Side-chain replacements in a nanobody against a YraN family protein

The target is a YraN family protein from an unclassified Helicobacter.

Target sequence: MNTRGQLAEDLACQYLQKHGCAIICHNFFSPYGEIDIIALKDEVLHFIEVKSRAKDEPLYAVTPSKLQKIQQTIGFYFQKNPSDDLAFCIDVLTLKGELPNCQFEWIQNIIF

Starting nanobody, numbered sequentially along the chain: EVQLVESGGGLVQAGGSLRLSCVASGITVSTAILAWYRQPPGNERDWVATIYGETLSYADSVKGRFTVSRDNAKNTLYLQMNSLEPEDTATYYCWDIRRNIWGQGTLVTVSS

Every structure and binding outcome here is a computed prediction; nothing has been measured.

Design 1 makes three replacements in the starting nanobody, the initial baseline: E54->Q and S57->Y in CDR2, and R98->Y in CDR3. Together they are predicted to destabilize the complex severely. In the baseline, R98 forms a salt bridge with target E43, S57 hydrogen-bonds to the backbone of target H26, and E54 makes a backbone hydrogen bond to target N81. Tyrosine cannot keep the salt bridge, but the variant has no reliable docking geometry, so the cause remains open.

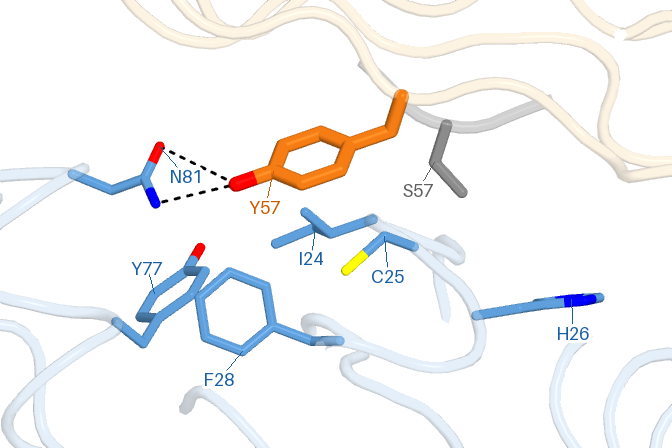
S57->Y near target C25, H26 and F28, with the old side chain in gray, the new one in orange and target residues in blue. The close-ups each come from a single predicted structure, whose polar contacts are dashed; the text follows the consensus of the predictions, so the two can differ.

Design 2 combines I33->Y in CDR1 with Y52->H in CDR2. The modelled interface improves. I33 only grazes target I24, L40 and L86, whereas Y33 packs against all three and hydrogen-bonds to target D84. H52 stays against target N81 and trades packing on target Y77 for a hydrogen bond. Better filling of the hydrophobic patch is a plausible cause, though either replacement could be responsible. Both enter the baseline.

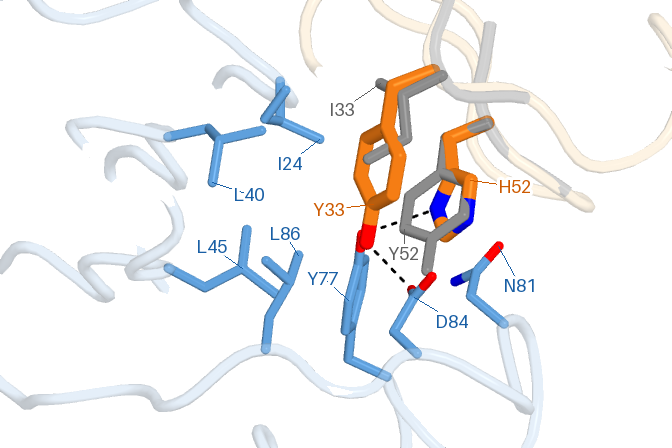
I33->Y and Y52->H among target I24, L40, Y77, N81, D84 and L86.

Design 3 makes the single replacement S57->G, which is predicted to boost binding. Glycine gives up serine's packing on target C25 and its bond to the target H26 backbone, while Y33 gains a hydrogen bond to target Y77. The local losses do not explain the gain; perhaps removing the side chain lets the surfaces settle together. G57 is carried forward.

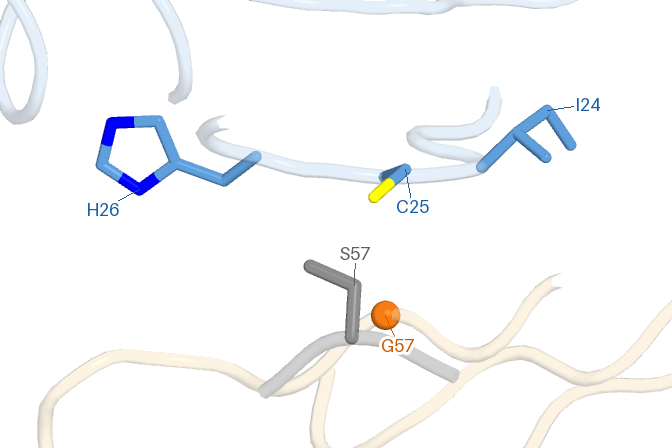
S57->G beside target I24, C25 and H26.

Design 4 introduces G53->N, E54->D and R98->E, and is a much poorer predicted binder. N53 gains a hydrogen bond to target N81, but the shorter D54 loses both a salt bridge with target K80 and the backbone bond to N81. E98 largely withdraws from target L40 and L86 and cannot pair with the acidic target E43. The lost charge pairs probably outweigh the new bond, and the baseline stands.

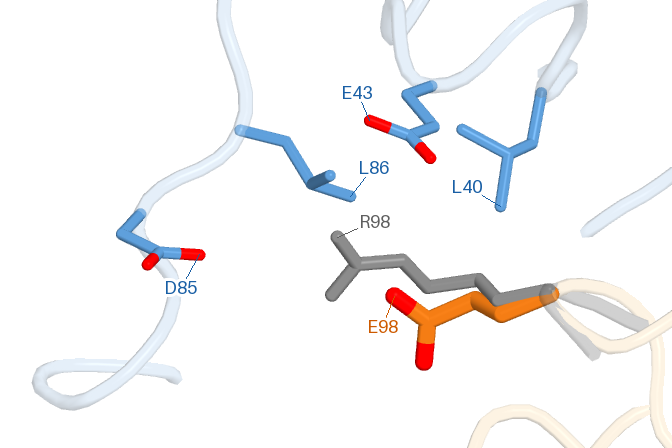
R98->E near target L40, E43 and L86.

Design 5 carries Y33->L with two CDR2 replacements, T50->I and G53->N. The set is expected to hurt greatly and is dropped. No dependable binding mode emerges, so only the old contacts offer clues. Leucine cannot make Y33's hydrogen bonds to target Y77 and D84. T50 rests on target I24 and bonds to the backbone of target I23, and isoleucine keeps its branched shape but lacks its hydroxyl.

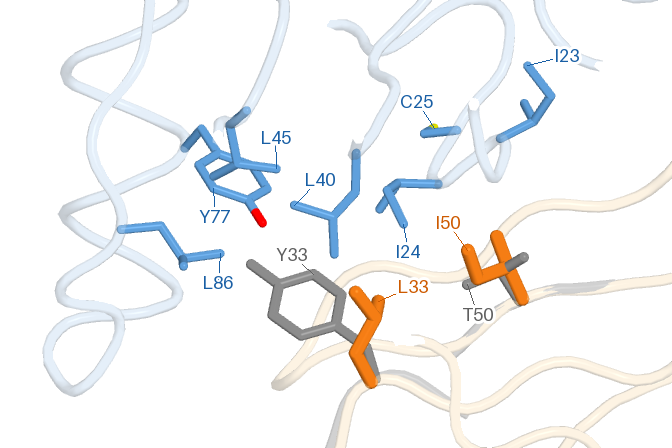
Y33->L and T50->I, laid onto the baseline pose, near target I23, I24, L40 and Y77.

Design 6 tests T50->D alone. The modelled interface deteriorates sharply, and the nanobody can no longer be placed with confidence. Aspartate would bring a charge against hydrophobic target I24 and, when ionized, cannot donate a hydrogen bond as threonine does. Either could account for the loss, and T50 stays.

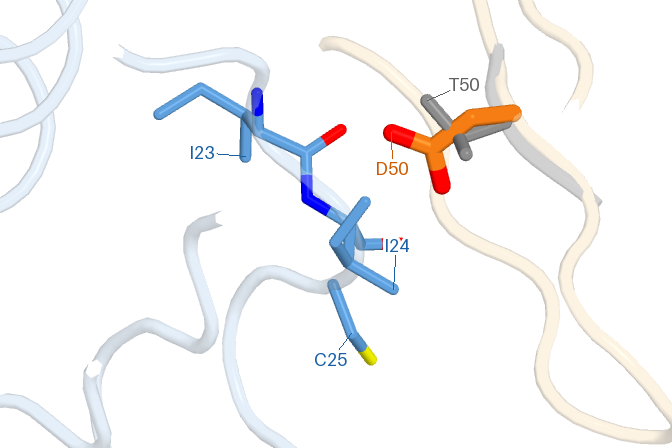
T50->D, superimposed on the baseline pose, beside target I23, I24 and C25.

Design 7 pairs Y33->M with T50->Y. This is predicted to diminish binding greatly, and neither is kept. With no trustworthy pose, the reasons are conjecture: methionine lacks the ring that covers target I24, L40 and L86, and tyrosine may be too large to sit beside the target I23 backbone.

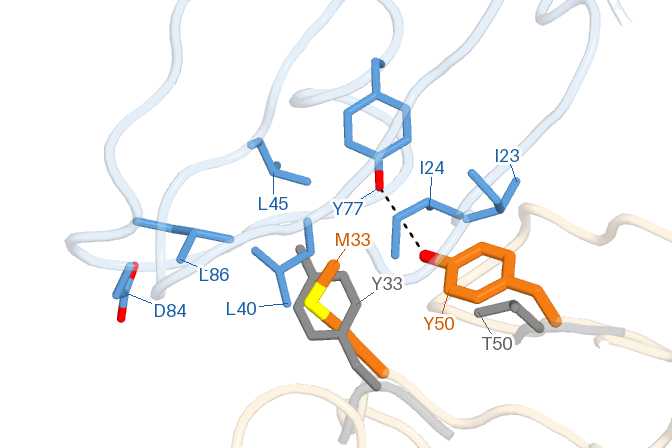
Y33->M and T50->Y with target I23, I24, L40, Y77 and L86.

Design 8 makes G53->R and L56->I in CDR2 and N100->K in CDR3. The combination is predicted to stabilize the complex. Where glycine hardly reaches target N81, R53 lies against target N81 and P82, bonds to the P82 backbone and forms a salt bridge with target D84. T55 adds a backbone bond to target N81, and Y33 switches its hydrogen bonding from target Y77 and D84 to target S83. I56 and K100 only brush the target, so arginine is the likeliest contributor, although it is not tested alone. All three join the baseline.

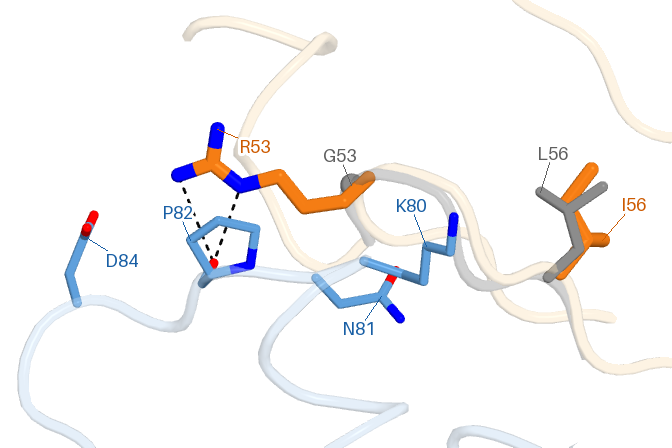
G53->R and L56->I, shown with target K80, N81, P82 and D84.

Design 9 tries T50->F and is a far poorer predicted binder, with no credible docked arrangement. Phenylalanine has no hydroxyl for the target I23 backbone, and its ring may crowd target I24. Hydrophobicity alone seems insufficient here, and threonine remains.

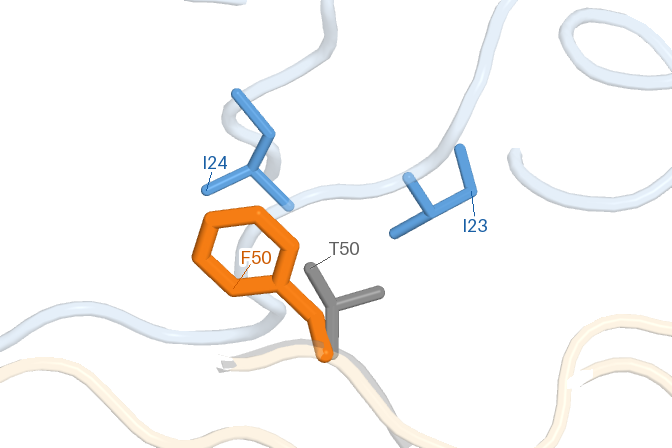
T50->F next to target I23 and I24.

In design 10, the replacement G57->N is expected to hurt badly. Asparagine adds a hydrogen bond to the target I23 backbone, and K100 gains a salt bridge with target D42. However, E54 no longer packs against target K80, nor T55 against target F28. A side chain at binder position 57 may shift the rest of CDR2, costing more than the new bonds return. The baseline keeps glycine.

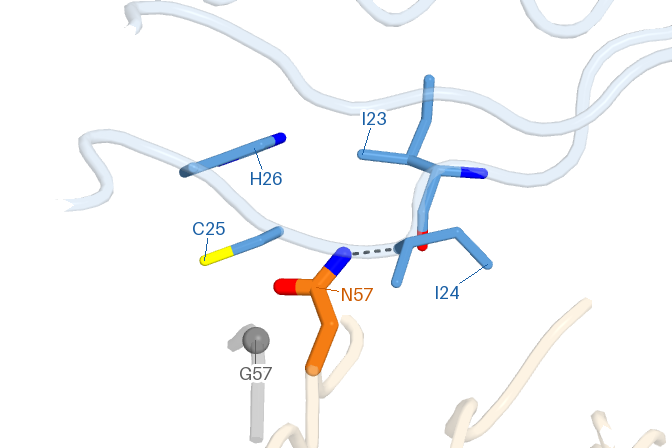
G57->N alongside target I23, I24, C25 and H26.

Design 11 combines H52->R, E54->D and, in CDR3, W95->Y. Predicted binding is essentially unchanged. R52 exchanges histidine's packing on target N81 for a salt bridge with target D84 and a bond to the target P82 backbone, but R53 loses its own bond to that backbone. D54 keeps the backbone bond to target N81 without packing on target K80, and neither residue at binder position 95 makes a steady contact. Gains and losses appear to cancel, and the baseline is retained.

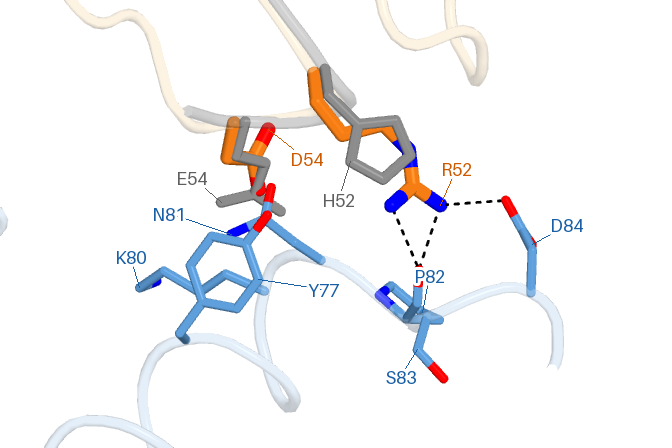
H52->R and E54->D near target K80, N81, P82 and D84.

Design 12 introduces R53->Q with I97->S and K100->R in CDR3. The modelled interface deteriorates. Glutamine still rests on target N81 but loses arginine's links to target P82 and D84. Small, polar S97 gives up most of isoleucine's contact with target A22 and L40, while R100 remains peripheral. The losses at binder positions 53 and 97 may both matter, and none of the replacements is adopted.

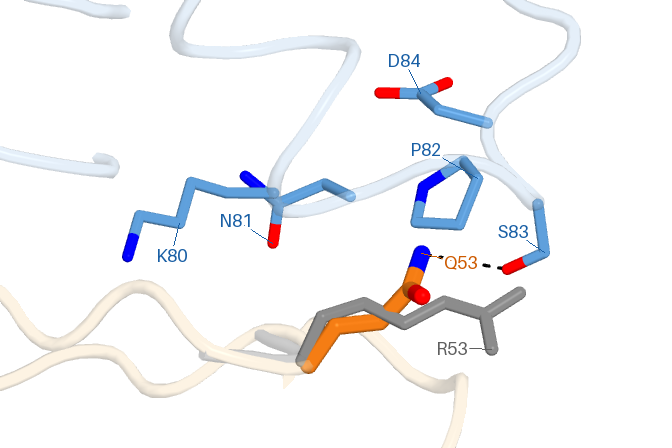
R53->Q facing target N81, P82 and D84.

Design 13 makes T50->G, which is predicted to destabilize the complex strongly. Glycine loses the bond to the target I23 backbone and scarcely meets target I24, and Y33 loses its packing on target L40. Since glycine cannot crowd anything, this suggests that threonine actively holds the surfaces in register. It stays in the baseline.

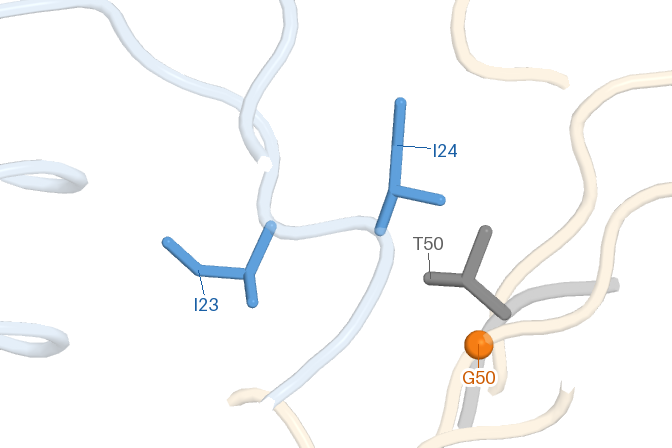
T50->G beside target I23 and I24.

Design 14 couples H52->N with T55->W. The pair is predicted to diminish binding steeply and is set aside. In the baseline, H52 leans on target N81, while T55 nestles among target C25, F28 and Y77 and bonds to N81 through both backbone and side chain. Tryptophan probably overfills that space, but no reliable pose is available to confirm it, and N52 may contribute.

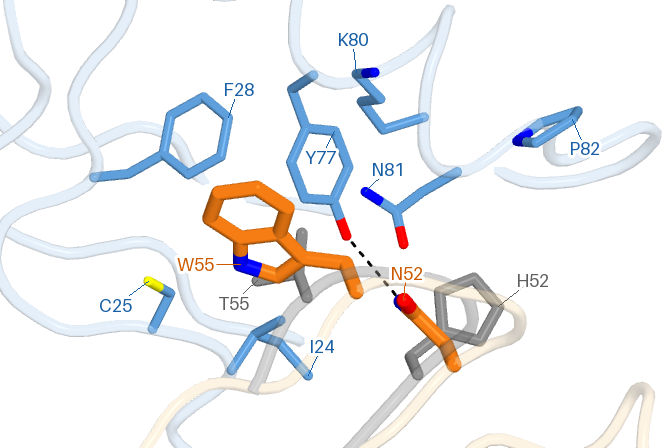
H52->N and T55->W amid target C25, F28, Y77 and N81.

Design 15 contains T50->N and R53->S. It is a much poorer predicted binder, with uncertain placement, and the baseline holds. Serine cannot reproduce arginine's salt bridge with target D84. Asparagine can hydrogen-bond, but may lack the shape to engage target I23 and I24 together.

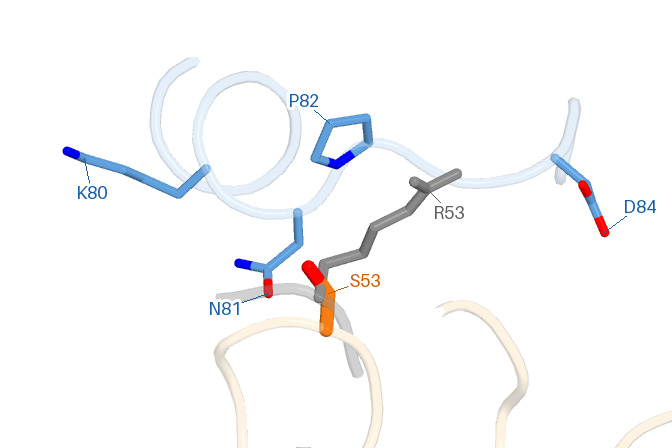
R53->S near target N81, P82 and D84.

Design 16 joins Y33->F to G57->E. Together they are expected to hurt, and neither is carried forward. F33 preserves the hydrophobic packing and adds target L45, but loses the hydrogen bond to target S83. E57 packs against target C25 and H26 and bonds to H26, while K100 pairs with target D42. Yet T55 trades target F28 and Y77 for target I24, again hinting that a side chain at binder position 57 displaces CDR2.

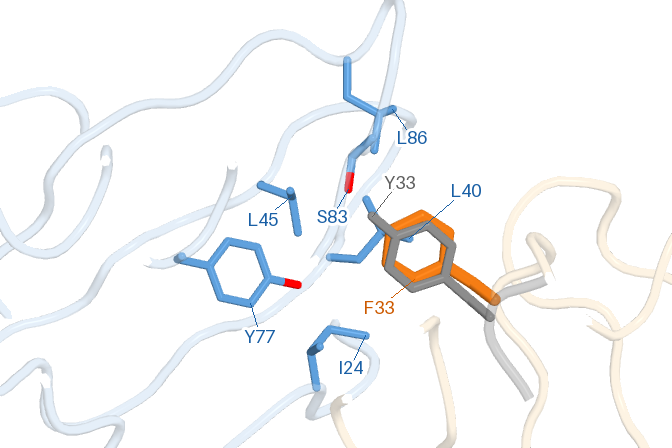
Y33->F among target I24, L40, L45, S83 and L86.

The best overall is design 8, a far better predicted binder than the start, with a confidently modelled interface. It carries I33->Y, Y52->H, G53->R, L56->I, S57->G and N100->K.

Final sequence: EVQLVESGGGLVQAGGSLRLSCVASGITVSTAYLAWYRQPPGNERDWVATIHRETIGYADSVKGRFTVSRDNAKNTLYLQMNSLEPEDTATYYCWDIRRKIWGQGTLVTVSS

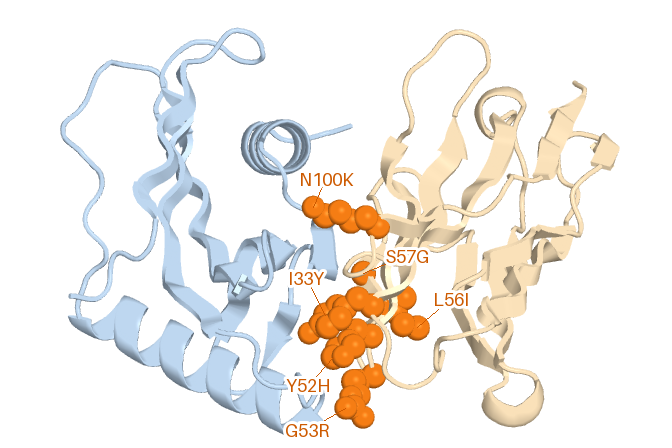
The final complex, with the target in pale blue, the nanobody in pale orange and side chains that differ from the start as orange spheres.

Against this target, the predictions favor a closely fitted CDR2. Single replacements give the clearest evidence: threonine at binder position 50, bonding to the target I23 backbone while covering I24, and glycine at binder position 57. Combined replacements support tyrosine at binder position 33 over target I24, L40 and L86, arginine at 53 reaching target P82 and D84, and a compact threonine at 55 among target C25, F28, Y77 and N81. The favored model also keeps binder H52 and E54 along target N81 and K80, I97 on target A22 and L40, and R98 paired with target E43.

The predictions disfavor every tested alternative to binder T50 and any tested side chain at 57. Less directly, they argue against bulk at binder position 55 and against removing the positive charge at 53 or 98. Extra hydrogen bonds bring no predicted benefit in the designs where the packing around binder T55 is disturbed.